User: How does this starting minibinder sit on its target, the small ribosomal subunit protein bS6 from Desulfobacterales?

Target: MNHYENIVIIDADVGQDDKKALMERLEEQMNRRNGVLIELDDWGTRKLAYEIGKKRQGQYVRIDFCGNGEVVSAMERTLVHDQRVLRFMTIRLEENVDAESLKAAKEPQQAAAESPAETDTSEAEATQTPQAAAVPEEQAEPAAEEKE

Starting binder: SYKERVKKIIKMFEKRARKVYPNAEITRGNLEEVKSAKELAEMFNAALKGQPGAPEEVAIKPEDIEEMEKILNQ

Predicted structure:
């Protein structure tokens, strides 16, 4: 059982009911094949940095889950055949994980931390204008790059 | 080809993600039709935003996007 994330960009014109139905189909494909949903994070409509087709907006959904290759293939088929899906990307984060452990760790973390960006209190690299550097500025990059 | 350039960028993201997830791999997607490095960067950053401790180390930054644009455009 592997740990995956799907990033799905859905047509901004898709209503909440239809989006929910799509998410439920994906979850059903997951459950049928002993997959485990870890987290479904709906970011809502965002302006795209580029056009997809003629769309300048899309709805971002992040789906964090565990499963095997059959789960991934079933979700892919659902996404590819749904013309309301503009883009998707599946990343395998880890192999041979314990879904129960990941799910438990995610619940406490979800309540406490949204992103490491809110913890930019810790370095000088975000010094003068960490506020203006709430966007990714070069200072956080130096510290992160050194860890590369 | 353009598709090969997109694949090169995908490999750059995989390399970045492997700093936190040593076996990270992009296994599916319709990314070969992507038109900009910003699109890829947004998707890559979104993929790891919910992961503990990952975003700072794997975040695709403006410098990275500039490099990716060079690859996409030649």
């Amino acid at each position: 059982m592997n740990h995956y994330e799907n990033i799905v960009i859905i047509d901004a014109d898709v209503g909440q009911d239809d989006k929910k139905a799509l998410m439920e189909r994906l979850e059903e494909q997951m459950n049928r094949r002993n997959g485990v949903l870890i987290e479904l994070d709906d970011w809502g409509t965002r302006k795209l940095a580029y056009e997809i087709g003629k769309k300048r907006q899309g709805q971002y959904v992040r789906i964090d889950f565990c499963g095997n290759g059959e789960v991934v293939s079933a979700m892919e088929r659902t996404l590819v055949h749904d013309q309301r899906v503009l883009r998707f990307m599946t990343i395998r984060l880890e192999e041979n994980v314990d879904a129960e452990s990941l799910k438990a760790a995610k619940e406490p973390q979800q309540a406490a931390a949204e992103s490491p960006a809110e913890t930019d209190t810790s370095e000088a690299e975000a010094t003068q204008t960490p506020q203006a550097a709430a966007v990714p500025e070069e200072q956080a990059e130096p510290a992160a790059e050194e860890k590369e | 080809s353009y598709k090969e350039r997109v694949k090169k960028i995908i490999k750059m993201f995989e390399k970045r993600a492997r700093k936190v997830y040593p076996n990270a791999e992009i296994t599916r997607g319709n990314l070969e039709e992507v038109k900009s490095a910003k699109e890829l960067a947004e998707m890559f950053n979104a993929a790891l935003k919910g992961q503990p401790g990952a975003p700072e180390e794997v975040a695709i930054k403006p410098e990275d996007i500039e490099e990716m644009e060079k690859i996409l455009n030649q």

Advisor: The structures and outcomes here all come from computer predictions, and real binding may differ. The binder's strand pairs with the target strand around T90 and R92, forming salt bridges from binder E25 to target R92 and binder R28 to target E76. Binder helix 2 lays M43, F44, A46 and A47 across a patch including target I7, I9, W43, Y60 and M89, while binder E39 pairs with target R87. This design is the first template.

User: What does K19→L/N23→D/F44→I do?

Advisor: The mutant underperforms in silico. Binder D23, in a loop, brings negative charge near target E95, and I44 in helix 2 largely loses the phenylalanine's contact with target M89. Repulsion and poorer packing may both contribute. Position 19 stays off the interface.

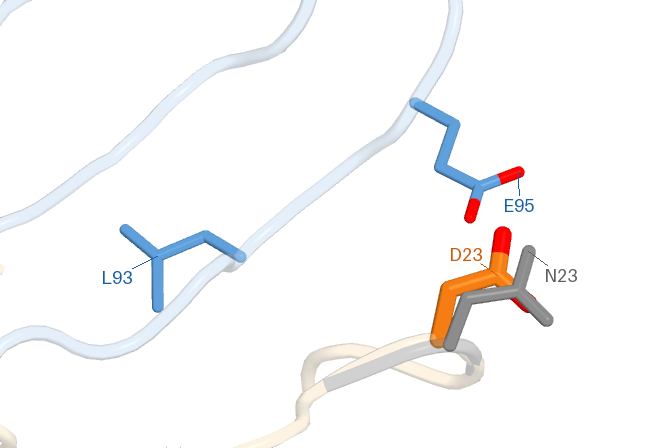
N23→D near target L93 and E95, with the old side chain gray, the new one orange and target residues blue. Dashes in these pictures mark polar contacts in a single prediction; some don't hold up in repeat predictions, and the text doesn't count them.

User: And A17→K/A24→H/P52→I/K61→S?

Advisor: It is far inferior by the score, with no reliable placement on the target. Of the original residues, only the binder's loop residue A24 even grazes the target, at I91, R92 and L93. Histidine might crowd that spot, but the contacts cannot establish a cause.

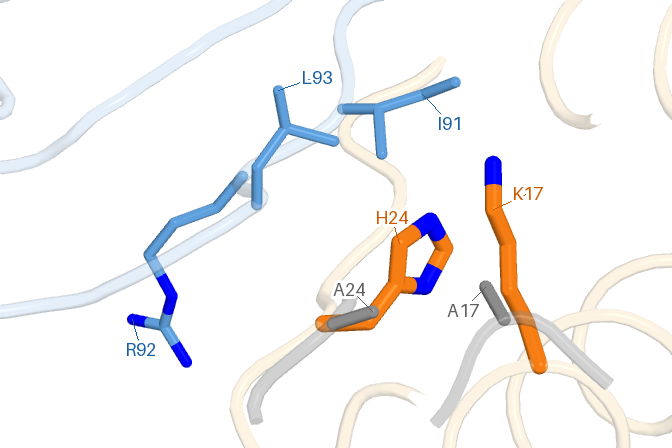
A24→H and A17→K, with target I91, R92 and L93.

User: How about P52→E/P55→I/E63→L?

Advisor: The predicted effect is neutral, so the template stays. These positions in binder helices 3 and 4 have no lasting target contact before or after.

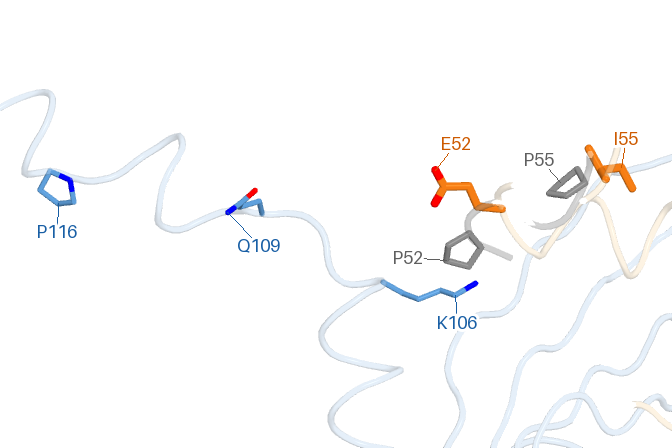
P52→E and P55→I, with target K106, Q109 and P116.

User: What happens with I26→N/R28→K/K61→Y?

Advisor: Predicted affinity is lower. In the binder's strand, polar N26 loses isoleucine's packing against target M89. K28 keeps the positive charge but loses arginine's contacts with target V72, S73, E76 and T90, including a backbone hydrogen bond. Either loss could matter, while position 61 remains out of contact.

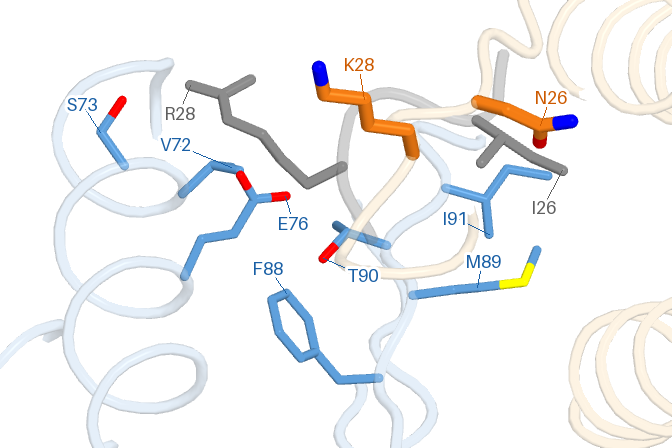
R28→K and I26→N, with target V72, S73, E76, M89 and T90.

User: What about I26→V/G29→N/F44→Y/Q51→H?

Advisor: The modelled interface improves, and this mutant becomes the template. Binder V26 keeps the contact with target M89, and loop residue N29 adds another. Y44 shifts from target M89 to I91, while loop residue H51 rests against target E5 and L93. Binder N23 and T27 also gain hydrogen bonds to the target strand. Closer packing there may explain the gain, though no mutation is isolated.

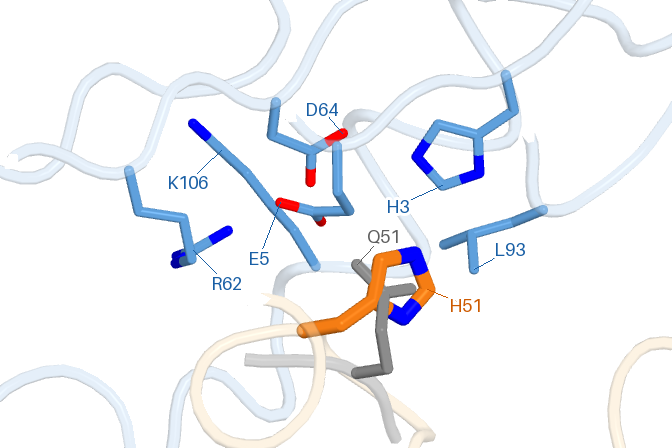
Q51→H, with target H3, E5 and L93.

User: How does E25→F/N29→F/S36→D/A46→Q fare?

Advisor: It underperforms badly in silico, and no dependable complex emerges. Binder F25 cannot form a salt bridge with target R92, and Q46 puts a longer, polar group where alanine meets target I7, W43 and Y60. The loop mutations also alter residues touching target M89 and Y50, so the cause is uncertain.

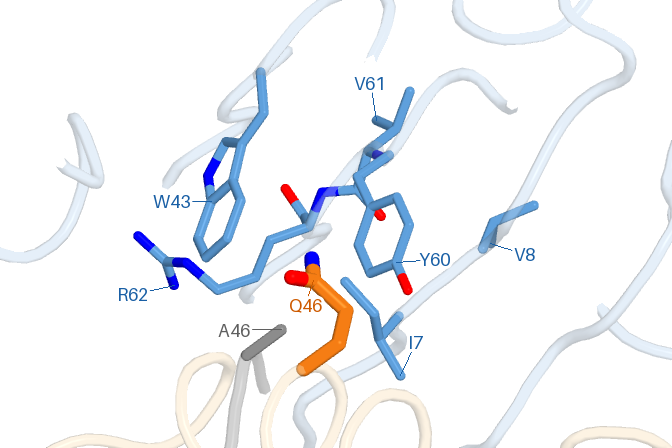
A46→Q laid onto the template's pose, with target I7, W43, Y60 and R62.

User: And V26→F/T27→I/R28→L/G50→L?

Advisor: The predicted effect is strongly negative. In the binder's strand, F26 reaches target I91, but I27 lacks the hydroxyl that bonds to target T90. L28 turns to target M89, losing the polar contacts with S73, E76 and T90. In helix 2, L50 loses glycine's backbone bond to target R62. The added grease apparently cannot make up for the lost hydrogen bonds.

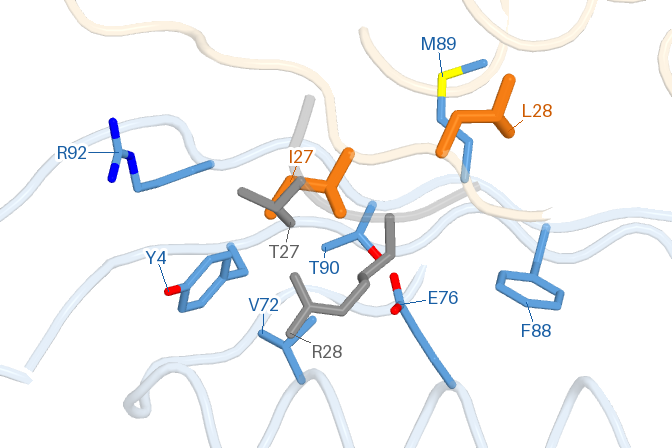
R28→L and T27→I, with target V72, E76, M89 and T90.

User: What comes of Y21→Q/K35→L/E39→V/A46→M?

Advisor: Predicted affinity is much lower. Binder loop residue Q21 loses the ring's packing on target L93 and E94, L35 is out of contact, and V39 in helix 2 gives up the salt bridge to target R87. M46 reaches further, to target V61 and R62, but extra contacts need not mean a better fit.

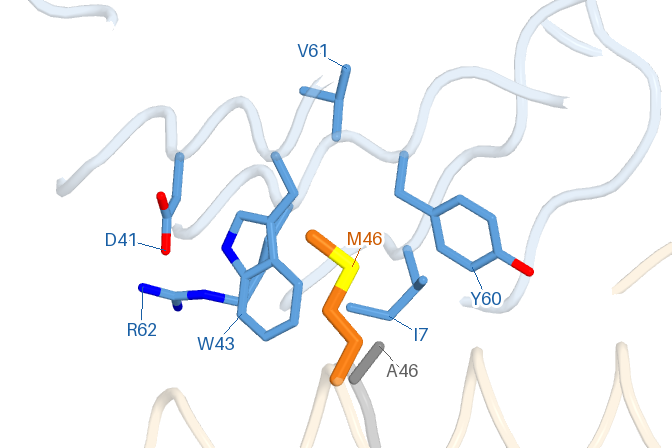
A46→M, with target I7, W43, Y60, V61 and R62.

User: What does Y21→H/E25→W/A46→D give?

Advisor: This mutant is far inferior by the score, and its position on the target is unresolved. The binder gives up tyrosine beside target L93 and the charge paired with target R92. Aspartate at binder position 46 would also face nonpolar target I7 and W43, which is probably costly.

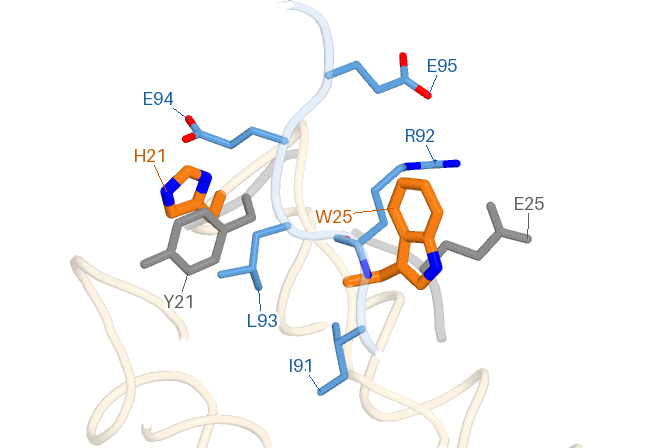
E25→W and Y21→H laid onto the template's pose, with target R92, L93 and E94.

User: And N23→Q/A24→P/V26→A/E39→D?

Advisor: The predicted effect is sharply negative, with no trustworthy binding arrangement. Proline could distort the approach to the binder's strand, right after position 23 bonds to target R92. Binder A26 offers target M89 less surface, and the shorter D39 might fall short of target R87. These remain guesses.

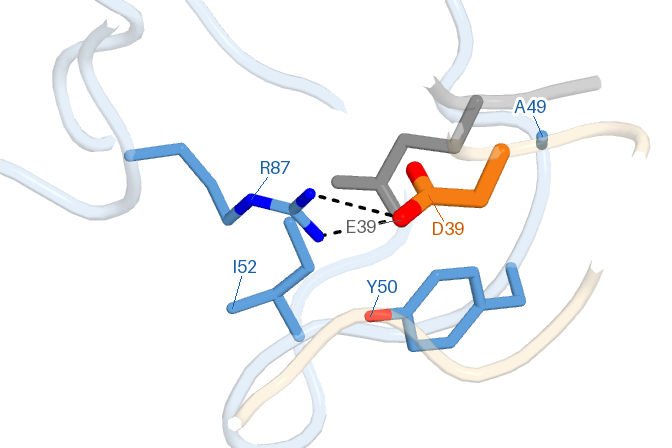
E39→D, with target Y50, I52 and R87.

User: How about V34→Q/E39→I/E42→Y/G50→A?

Advisor: The modelled interface deteriorates. Binder loop residue Q34 gains a hydrogen bond to target Y50, and in helix 2, I39 and Y42 touch target I52 and A49 respectively. However, I39 cannot pair with target R87, and A50 trades a backbone bond to target R62 for simple contact. Those polar losses may outweigh the gains.

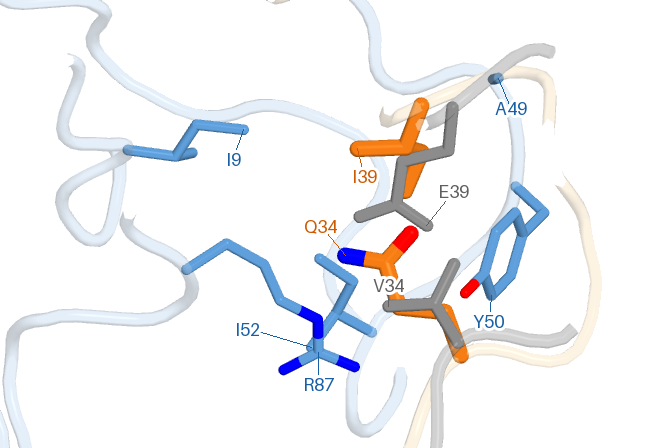
E39→I and V34→Q, with target Y50, I52 and R87.

User: What about N23→T/E25→T/L31→P/E42→D?

Advisor: It is inferior by the score. Binder T23 loses the backbone bond to target R92, and T25 replaces its salt bridge with a hydrogen bond. Loop residue P31 leaves target R87 and M89, while D42 touches target A49. Binder R28 also loses its hold on target E76, so the cost may be spread over several sites.

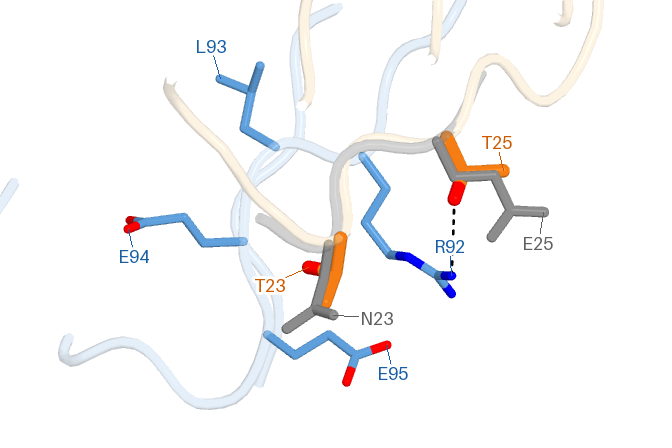
E25→T and N23→T, with target R92, L93 and E95.

User: What does I10→L/N23→K/P55→Y do?

Advisor: It outperforms the template in silico and takes its place. Binder K23 keeps the backbone bond to target R92, L10 in helix 1 just brushes target M89, and Y55 stays off the interface. Lysine may suit the nearby acidic target E95, in keeping with the poorer D23 mutant, but no new salt bridge appears and the contacts leave the gain unexplained.

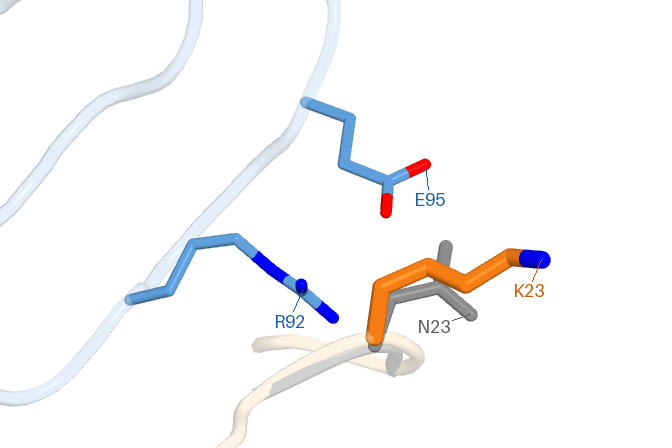
N23→K, with target R92 and E95.

User: And L31→M/E42→T/M43→F?

Advisor: The modelled interface deteriorates greatly. Binder M31 loses target M89, and T42 stays peripheral. F43, in helix 2, meets the same target residues as methionine: I7, I9, R87, F88 and M89. Its rigid ring may fit them less well, since binder F13 and Y44 also lose their contacts.

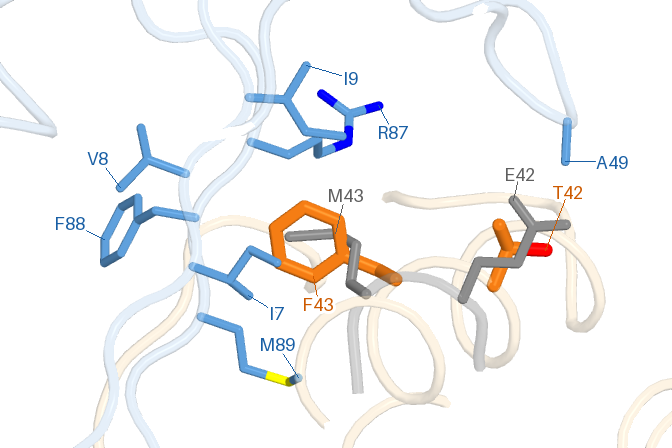
M43→F and E42→T, with target I7, I9, R87, F88 and M89.

User: How does K35→F/A46→G/A47→Q fare?

Advisor: Predicted affinity drops steeply. Binder loop residue F35 gains contact with target R87, but G46 loses alanine's packing against target I7, W43 and Y60. Q47 bonds to the backbone of target E5 and M89, yet its bulk may displace helix 2, as binder Y44 leaves target I91.

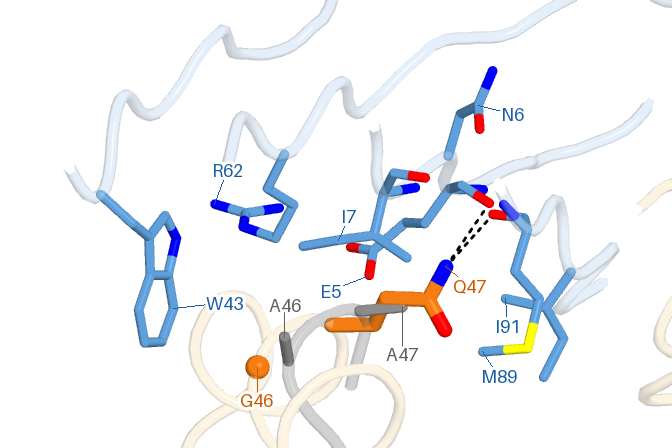
A47→Q and A46→G, with target E5, I7, W43 and M89.

User: What happens with F13→L/T27→E/K38→R/H51→L?

Advisor: The predicted effect is negative. Binder L13 in helix 1 no longer reaches target M89. E27 loses threonine's side-chain bond to target T90 and brings like charge near target E76, while L51 loses histidine's hydrogen bond to target E5. Any of these could contribute. Binder R38 keeps the contact with target A49.

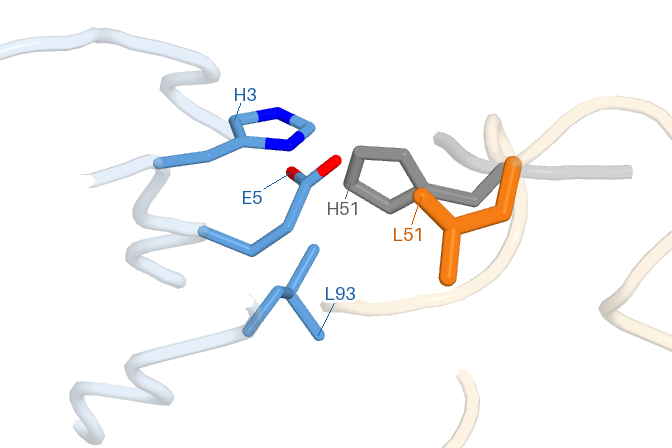
H51→L with the old binder laid onto the new pose, showing target H3, E5 and L93.

User: And E25→Q/R28→A/K35→R/S36→N?

Advisor: Predicted affinity is about the same, and the template stays. Binder Q25 retains backbone pairing with target R92, and A28 moves to target M89, so both strand salt bridges go. Binder loop residues R35 and N36 engage target Y50, and N29 gains backbone bonds to target R87 and F88, perhaps compensating. Neither salt bridge seems indispensable.

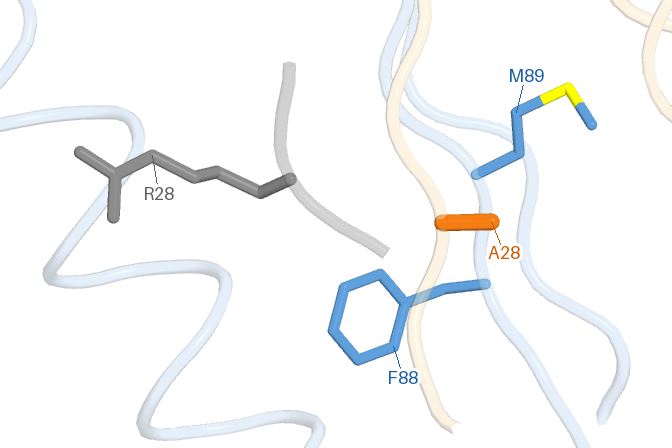
R28→A with the old binder laid onto the new pose, showing target F88 and M89.

User: What about Y21→W/A24→G/L31→Y/A46→M?

Advisor: The mutant underperforms by a wide margin in silico. Binder W21 loses target E94 and M46 loses target I7, while G24 and Y31 keep similar contacts. Every mutant replacing A46 fares much worse, suggesting a snug site for alanine, though other mutations always come along.

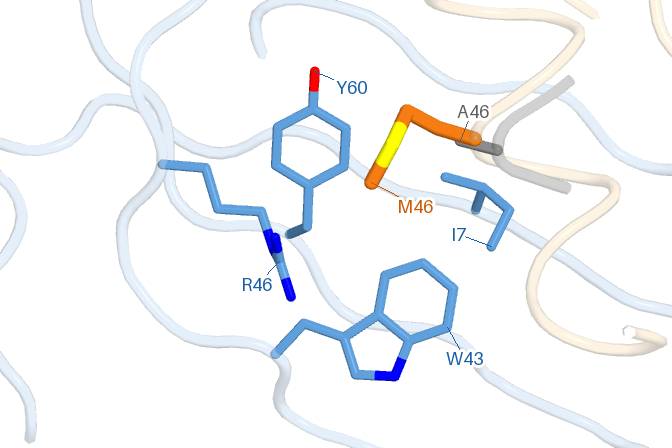
A46→M, with target I7, W43, R46 and Y60.

User: And K19→R/L31→P/M68→F?

Advisor: It is level with the template by the score and is not carried forward. Binder positions 19 and 68 stay out of contact. P31 again leaves target R87 and M89, while binder V26 and A47 pick up target I91. The leucine's contacts therefore look replaceable.

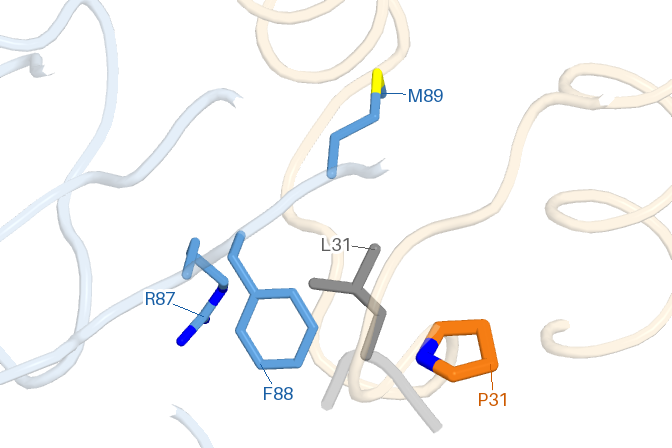
L31→P, with target R87, F88 and M89.

User: Which design comes out best, and what does this target want?

Advisor: The best carries I26→V/G29→N/F44→Y/Q51→H together with I10→L/N23→K/P55→Y. It is far superior to the start by the score, with a confidently predicted interface.

Final binder: SYKERVKKILKMFEKRARKVYPKAEVTRNNLEEVKSAKELAEMYNAALKGHPGAYEEVAIKPEDIEEMEKILNQ

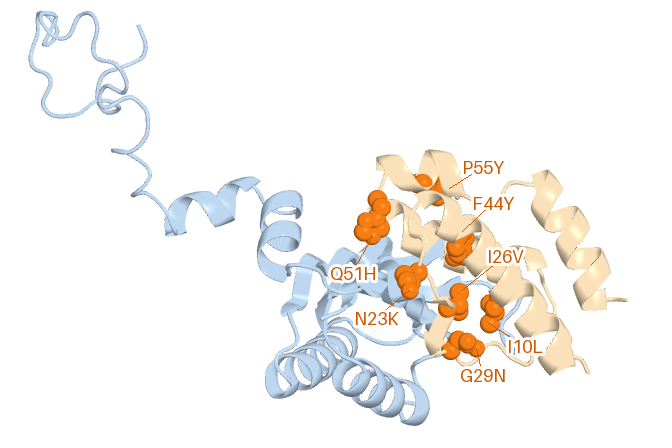
The whole final complex, with the target pale blue, the binder pale orange and the side chains that differ from the start as orange spheres.

Since mutations always come in groups, preferences at single positions are inferences. The predictions favor a binder strand and adjoining loop that pair with target F88, T90 and R92 through the backbone. Along that stretch they favor K23, a small A24, polar glutamate or glutamine at 25, a modest hydrophobic residue at 26 and threonine at 27. Binder R28 makes many contacts but can be replaced in some settings, as can L31.

In binder helix 2, the predictions favor E39 for target R87, flexible M43 for the patch around target I9 and M89, aromatic Y44 for target I91, and alanines at 46 and 47 against target I7. Binder Y21 and H51 cover target L93, with the histidine also bonding to target E5.

They disfavor aromatic bulk at binder positions 25 and 43, acidic side chains near target E76 or E95, replacing E39 or A46, and broadly trading hydrogen bonds for hydrophobic contact.